Nanobody variants against a Streptomycetaceae oxygenase domain protein

The target is an ER-bound oxygenase mpaB/mpaB'/Rubber oxygenase catalytic domain-containing protein, possibly one domain of it: MDGDPYAQAHAVYRAMARGELGNDLRLGLNLGFYRTFAVPGIARVLAGTGKMTTRPKARAKATGALIYTLIDHGPHHPAGARAVTTLNHLHAGLPAGDDEFVYVLAAFCVAPIHWIDAHGRRPTTPQEKTSAHAFYADLGQRMNLPPIPGSFDDLEAWMDAYEQRHFAVTPEGRALMRATRNLLTDRFPRALAPLVHAGTNTLFDTRFLEAIGASPPTWPVRALVRAALRVRAWNAARGTRAKESSTRP

Our starting binder is a nanobody of 121 residues: EVQLVESGGGLVQPGGSLTLSCAASGFTISDFSLAWYRQAPGKKRELVAGINVNGRTLYADSVKGRFTISRDNAKNSVYLQMNSLRAEDTAVYYCAALRYDDDLNRYIAYWGQGTLVTVSS

Structure prediction before any mutation:
């Protein structure tokens, strides 16, 4: 039983979200959410509500709170059950296909893992990947969606194929991305906005940037940001090793 | 003993049709999501079609409009109707049953041993 990769999946995923990988996972979840703007049907739905274009900060916070309530409590706890009910209510009647809802689950499952493996303090383990998959498979079941592909690797491959066929530039996707970038630039002087936008583009791959109609960053900006991310990951990993050394006198 | 047994594979010409069946034993499929996967030689396994407990479906883009997944809970079986078959559909096809078990706090996945489908002129 200790070798079962699906045992304690919610506890493992919660530990990812609230432990050493928590900051990396939170950023990865945000990047996954932004990635859905590249799917035309999803972008139309998100833009059509008006909340992501007029009140993006409040909407993003509310969406995040529901997911983290599920992460903290699981679906059986009354708070988790209410979060699922709220998610189902918010999605009722939306003109989106089942494949688009499954893509949203894929983005939340896979994009954070890709981010952590590429730029986080350490790579995720096979058990962490299996646990993330189990968490979102369970959520999809409770949302009465078709089954997501049955393993993390299957979901990863499905997501890649889906993006190749469905990512496209739309006015809705561009508007959503502009609203999201405005949240970032509002925290800095306006003179720095082009630099903040350019640095933010380094966080995304070419496929996504093309799908939101954005230019890739210049090579100096890309090199600088990538170097900063490597230093960030190295410092985080050093902090972990230093902590382990001090607890073993 | 839990088993998923695929049947109905074989050799078929391009443009032809084939129906795959998967019979479950040792458990009841009514609480499971069901899926068909395929794996061609030298390729990664891919999802072909899935169906949840309430009949909602998901298809790989490569098979949309040609393949239809269905379930029959009374016969404890899942089916894949494959029409307009192409050479690139040649693969071993696997049946899977998937469910999160709340009591065990774990994800349960059962897999069949596979049935070969060959599409050749």
């Amino acid at each position: 039983m200790d070798g079962d990769p699906y045992a304690q999946a919610h506890a493992v995923y919660r530990a990812m979200a609230r432990g050493e990988l928590g900051n990396d996972l939170r950023l990865g979840l945000n990047l996954g959410f932004y990635r859905t703007f590249a799917v035309p049907g999803i972008a139309r739905v998100l833009a059509g509500t008006g909340k992501m274009t007029t009140r993006p900060k409040a909407r993003a916070k509310a969406t995040g709170a529901l997911i983290y309530t599920l992460i903290d409590h699981g679906p059986h706890h009354p708070a988790g059950a209410r979060a699922v009910t709220t998610l189902n209510h918010l999605h009722a009647g939306l003109p989106a296909g089942d494949d688009e809802f499954v893509y949203v689950l894929a983005a939340f499952c896979v994009a954070p893992i890709h981010w952590i493996d590429a730029h986080g303090r350490r790579p995720t383990t096979p058990q962490e990947k299996t646990s993330a998959h189990a968490f979102y498979a369970d959520l999809g079941q409770r949302m009465n969606l078709p089954p997501i592909p049955g393993s993390f690797d299957d979901l990863e491959a499905w997501m890649d194929a889906y993006e190749q066929r469905h990512f496209a530039v739309t006015p809705e996707g561009r508007a959503l991305m502009r609203a999201t970038r405005n949240l970032l630039t509002d925290r800095f002087p306006r003179a720095l906005a082009p630099l903040v936008h350019a640095g933010t583009n380094t966080l995304f791959d070419t496929r996504f940037l093309e799908a939101i109609g954005a230019s890739p960053p210049t090579w100096p900006v890309r090199a600088l940001v990538r170097a900063a991310l490597r230093v960030r990951a190295w410092n985080a990993a050093r902090g972990t090793r230093a902590k382990e050394s001090s607890t073993r006198p | 003993e839990v088993q998923l047994v695929e049947s109905g594979g074989g050799l078929v010409q391009p443009g032809g049709s084939l129906t795959l069946s998967c019979a479950a034993s040792g458990f009841t499929i009514s609480d499971f999501s069901l899926a068909w996967y395929r794996q061609a030689p030298g390729k990664k396994r891919e999802l072909v079609a899935g169906i949840n407990v309430n009949g909602r479906t998901l298809y790989a883009d490569s098979v949309k409009g040609r393949f239809t997944i269905s379930r029959d809970n009374a016969k404890n079986s899942v089916y894949l109707q494959m029409n307009s078959l192409r050479a690139e559909d040649t693969a071993v096809y696997y049946c899977a049953a998937l469910r999160y078990d709340d009591d065990l706090n774990r994800y349960i996945a059962y897999w069949g041993q596979g049935t070969l489908v060959t599409v050749s002129s």

Numbering runs sequentially along each chain, without an antibody scheme. The site is the target's loop from Asn144 to Ser151 and the helices around it. The binder's CDR2 meets that loop and target Asp98, its framework reaches target Asp154 and His166, and its CDR3 lies along the target helix carrying His133 to Arg142. Every structure and outcome here is a computed prediction, untested by experiment.

1. Suppose I claim that swapping binder arginine 56 to lysine, in CDR2, would impair recognition of the target. True? Not true; predicted recognition improves, and we carry lysine forward. Both side chains form a salt bridge with target Asp98 and rest against target Asn144 and Pro146. Lysine gives up a hydrogen bond to the Asn144 backbone, so the contacts do not explain the gain.

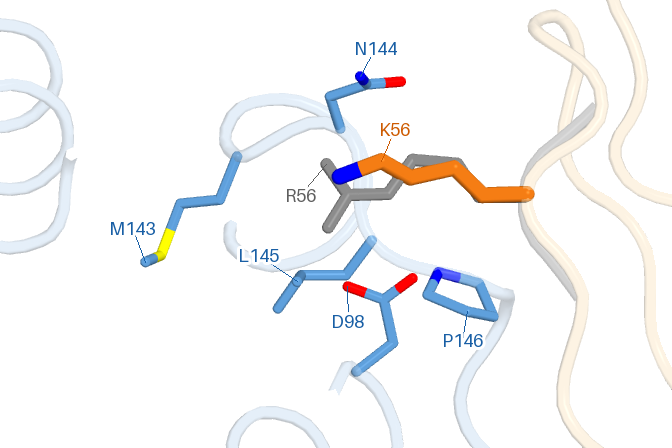
Arginine 56 to lysine, with the old side chain gray, the new one orange, and target residues including Asp98, Asn144 and Pro146 blue. Here and below, any dashes link polar atoms that lie close in one sampled model; some don't hold up in repeat predictions, and the text doesn't count them.

2. Do we keep, gain or lose binding with glycine 50 to tyrosine in CDR2 and tyrosine 107 to threonine in CDR3? We are predicted to lose a great deal, and neither swap stays. Binder Gly50 only grazes target Pro147, while binder Tyr107 lies against target Tyr6, His133, Ala134 and Ala137. The variant cannot be placed reliably. Perhaps a ring has no room at position 50, but we cannot separate the swaps.

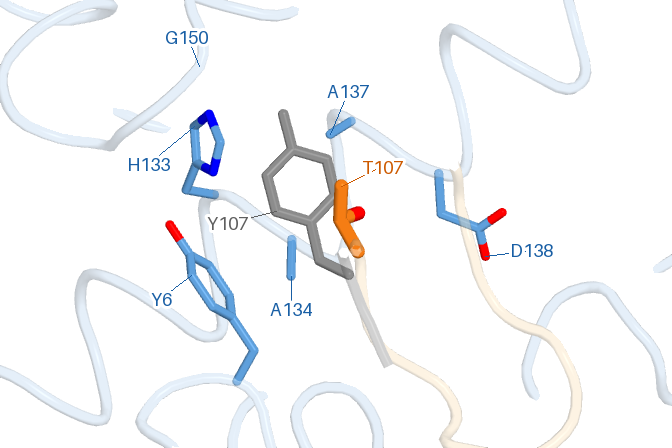
Tyrosine 107 to threonine, laid onto the earlier pose beside target Tyr6, His133 and Ala137.

3. With serine 33 to phenylalanine in CDR1 and tyrosine 107 to leucine, is binding tighter or looser than in the best design so far? Far looser, by prediction, so we drop both. Binder Ser33 sits against target Pro147, and after the swaps no dependable pose emerges. A bulky ring may crowd that proline, although this design alone cannot clear the leucine.

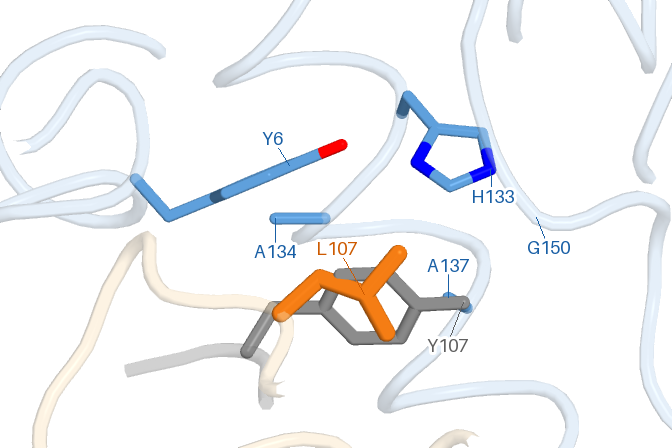
Tyrosine 107 to leucine, laid onto the earlier pose near target Tyr6, His133 and Ala137.

4. Lysine 56 to arginine, with arginine 99 to asparagine in CDR3, would impair recognition. True? True; modelled recognition is badly impaired, and the pair is set aside. Binder Arg99 merely brushes target Gln141, yet now neither swapped residue holds a steady contact, and binder Tyr107 leaves target Tyr6. Since Arg56 reaches target Asp98 in the starting design, suspicion falls on position 99, which may support the shape of CDR3.

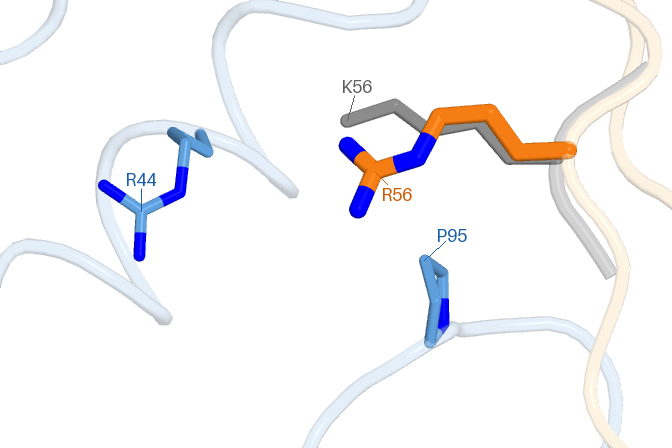
Lysine 56 to arginine, with the old binder laid onto the new pose near target Arg44 and Pro95.

5. What do you expect from tyrosine 100 to tryptophan and tyrosine 107 to leucine, both in CDR3: binding kept, gained or lost? Gained, says the prediction, and this becomes the best design so far. Binder Trp100 retains the packing against target Asp138 and the backbone hydrogen bond to target Gln141, and its broader ring also reaches target Ala134. Binder Leu107 touches only target Ala137. Nonpolar side chains plausibly suit these alanine methyl groups, but either swap could supply the gain.

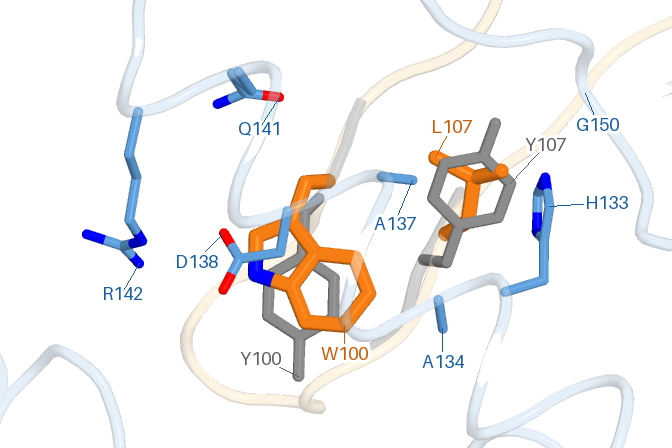
Tyrosine 100 to tryptophan and tyrosine 107 to leucine, beside target Ala134, Ala137, Asp138 and Gln141.

6. Does lysine 56 to phenylalanine make the binder hold more tightly or more loosely? Much more loosely in the model, so lysine stays. Binder Lys56 pairs with target Asp98, whereas the variant has no trustworthy pose. A neutral ring cannot form that salt bridge, and this lone swap suggests that the charge matters.

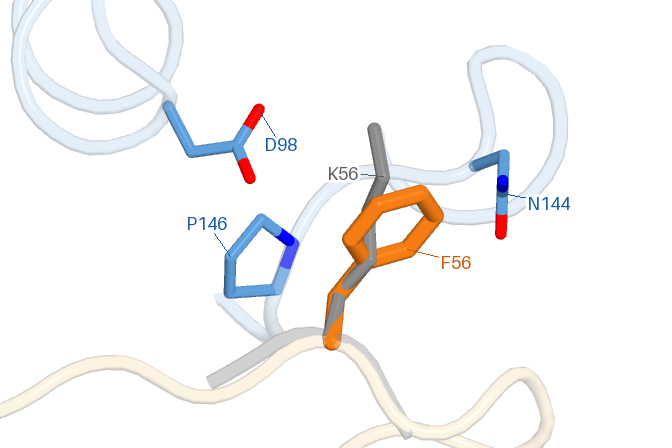
Lysine 56 to phenylalanine, laid onto the earlier pose by target Asp98, Asn144 and Pro146.

7. Lysine 56 to arginine, with tryptophan 100 to phenylalanine, would impair recognition. Is that so? No; computed recognition improves, and we carry both forward. Binder Arg56 keeps target Asp98 and Pro146 but lacks lysine's packing against Asn144. Binder Phe100 makes the same contacts as tryptophan. Elsewhere, binder Arg106 leaves target Asp4, while binder Asn105 settles against target Gln8 and forms a backbone-to-backbone hydrogen bond with target Ala9. The smaller ring may let CDR3 sit differently, though neither swap is isolated.

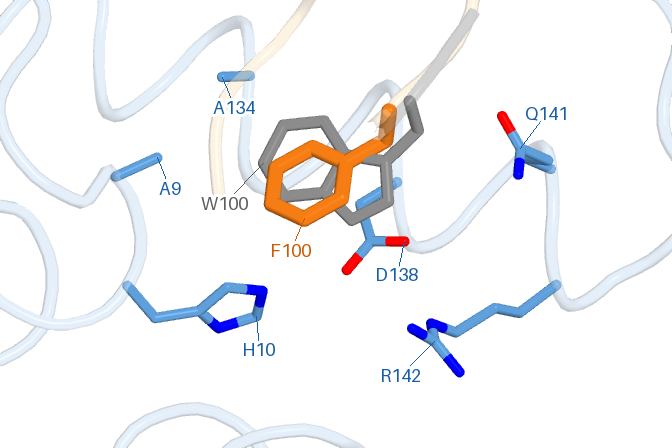
Tryptophan 100 to phenylalanine, among target Ala9, Ala134, Asp138 and Gln141.

8. Would arginine 106 to leucine, in CDR3, keep, gain or lose binding? A large loss is expected, so arginine remains. Binder Arg106 lies against target Tyr6, and with leucine no convincing pose is found. A long, positively charged side chain may suit that aromatic ring and the nearby target Asp4 better than a short, oily one.

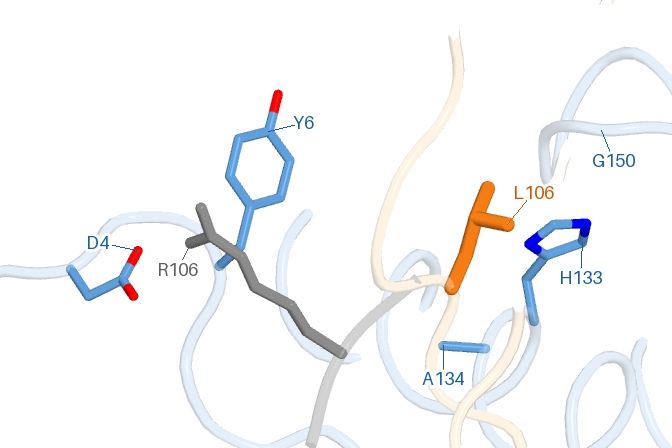
Arginine 106 to leucine, laid onto the earlier pose near target Asp4 and Tyr6.

9. Can you tell me whether leucine 107 to tyrosine tightens or loosens binding? It loosens predicted binding greatly, and we keep leucine. Tyrosine still touches target Ala137 and adds target Tyr6, His133 and Gly150. Binder Arg56 regains its bond to the target Asn144 backbone, and binder Arg106 returns to target Asp4. However, the hydrogen bonds from binder Asp102 to target His76 and from binder Asn105 to target Ala9 disappear. The larger ring may displace CDR3; more contact need not mean a better fit.

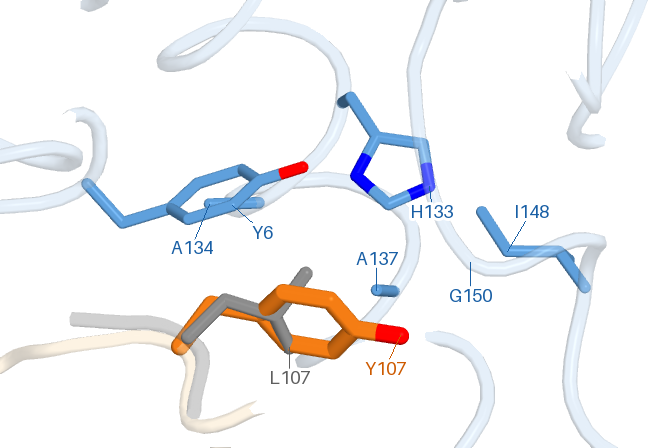
Leucine 107 to tyrosine, beside target Tyr6, His133, Ala137 and Gly150.

10. Arginine 56 to lysine, with asparagine 105 to glycine in CDR3, would impair recognition. True? Not true; predicted recognition stays about level, and the best design so far stands. Binder Lys56 preserves the bridge to target Asp98 and adds packing against target Asn144. Binder Gly105 loses target Gln8 but keeps the backbone bond to target Ala9, which suggests that the asparagine side chain is dispensable.

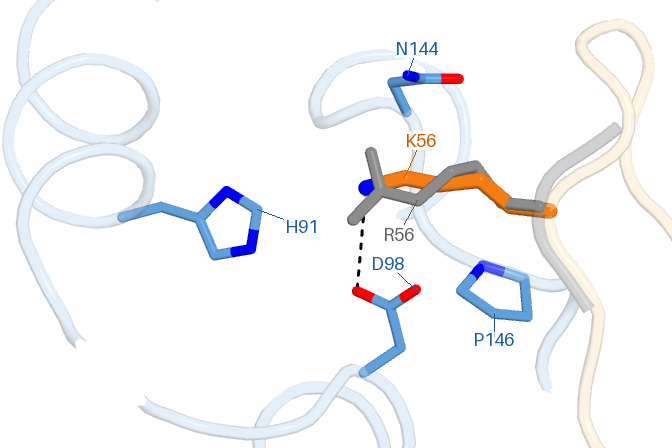
Arginine 56 to lysine, with target His91, Asp98, Asn144 and Pro146.

11. Take serine 33 to tryptophan with arginine 56 to serine: tighter or looser? Far looser, as computed, and neither is kept. The old binder residues touch target Pro147 and Asp98 respectively, while the variant finds no reliable placement. Crowding at the proline, loss of the salt bridge, or both could be responsible.

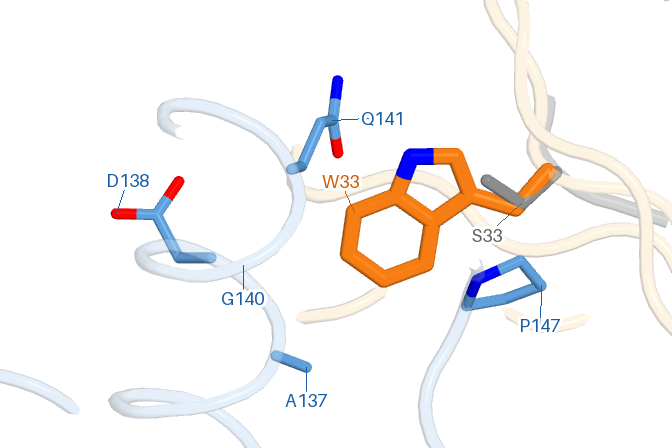
Serine 33 to tryptophan, near target Ala137, Gln141 and Pro147.

12. Is binding kept, gained or lost with arginine 56 to lysine and alanine 109 to serine in CDR3? Lost, in the prediction, so we leave this pair behind. Binder Lys56 again pairs with target Asp98, and neither residue at 109 steadily touches the target. Yet binder Asn105 loses its packing against target Gln8 and its bond to target Ala9. An indirect effect on CDR3 is possible, but we cannot assign it to one swap.

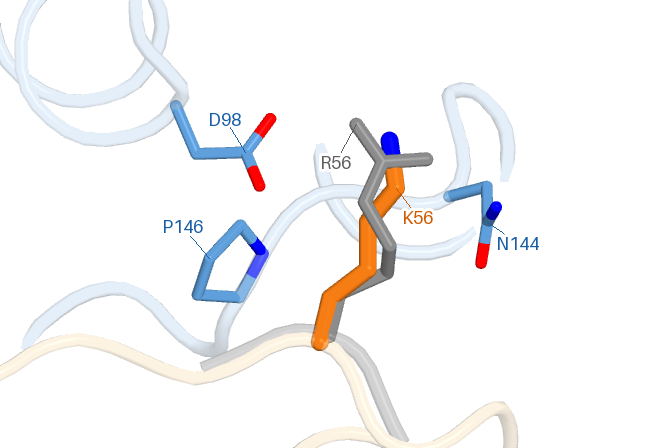
Arginine 56 to lysine, beside target Asp98, Asn144 and Pro146.

13. Arginine 56 to leucine, with asparagine 105 to glutamine, would impair recognition. Would it? Yes, severely in the model, and both are dropped. The hold on target Asp98, Gln8 and Ala9 gives way to an uncertain pose. Losing the charge at binder position 56 is a likely cause, given design 6, although the longer glutamine may contribute.

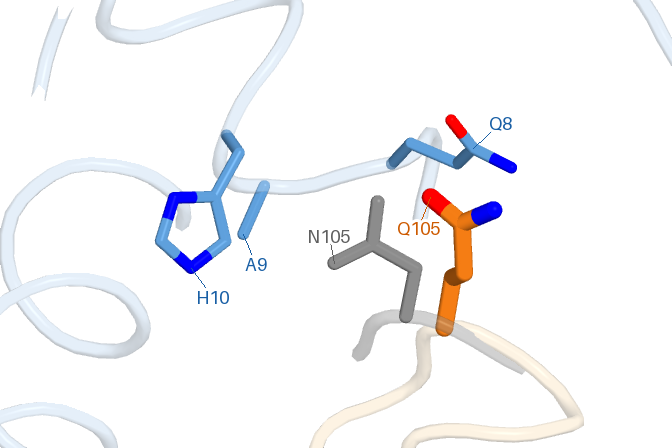
Asparagine 105 to glutamine, laid onto the earlier pose by target Gln8, Ala9 and His10.

14. Should arginine 56 to lysine, with aspartate 102 to serine in CDR3, keep, gain or lose binding? It is expected to keep about the same binding, and the best design so far is unchanged. Binder Lys56 retains target Asp98. Binder Asp102 has a hydrogen bond to target His76 and a salt bridge to target Arg142, residues that serine only skims. Relief of repulsion from target Asp138 may compensate. Binder Asn105 also loses its bond to target Ala9, so the broken hydrogen bonds alone probably do not explain design 9.

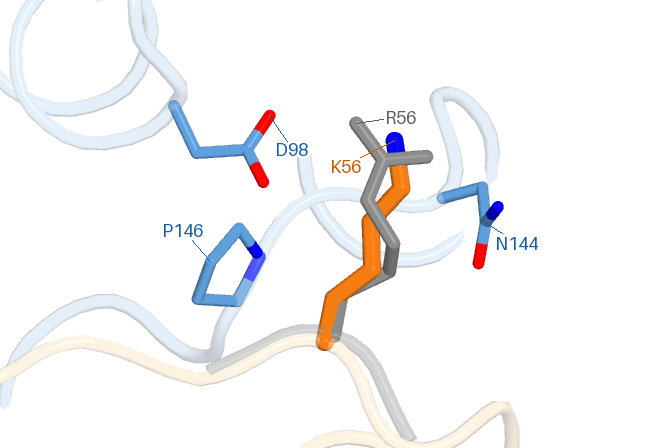
Arginine 56 to lysine, near target Asp98, Asn144 and Pro146.

The best overall is design 7, predicted to bind far better than the start. Its net swaps are tyrosine 100 to phenylalanine and tyrosine 107 to leucine.

Its sequence is: EVQLVESGGGLVQPGGSLTLSCAASGFTISDFSLAWYRQAPGKKRELVAGINVNGRTLYADSVKGRFTISRDNAKNSVYLQMNSLRAEDTAVYYCAALRFDDDLNRLIAYWGQGTLVTVSS

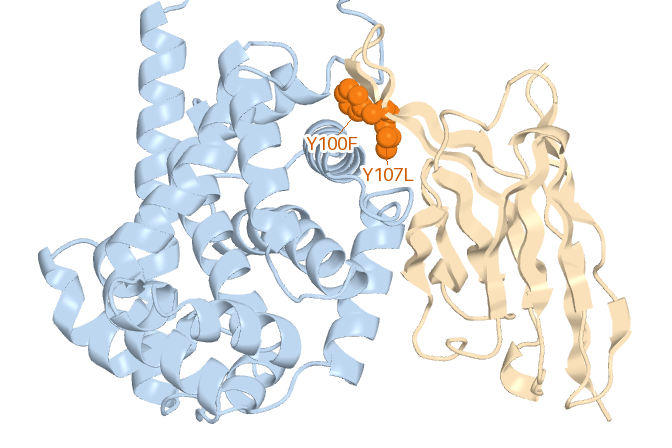
The whole final complex, with the target pale blue, the binder pale orange, and side chains that differ from the start as orange spheres.

So what does this target want? The predictions favor a positive charge at binder position 56, arginine or lysine, facing target Asp98. In CDR3 they favor an aromatic ring at 100 against target Ala134 and Asp138, phenylalanine in the best design, along with leucine at 107 on target Ala137 and arginine at 106 beside target Tyr6. The side chains at 102 and 105 seem more negotiable.

The favored design also keeps contacts that these swaps never test: binder Asn52 and Asn54 bond to target Asn144, binder Leu47 and Leu58 rest on target Trp158, and binder Arg45 pairs with target Asp154. The predictions argue against a neutral residue at 56, leucine at 106, and tyrosine at 107 alongside Phe100. With less certainty, because those swaps come in pairs, they also favor keeping binder positions 33 and 50 small and leaving Arg99 and Ala109 alone.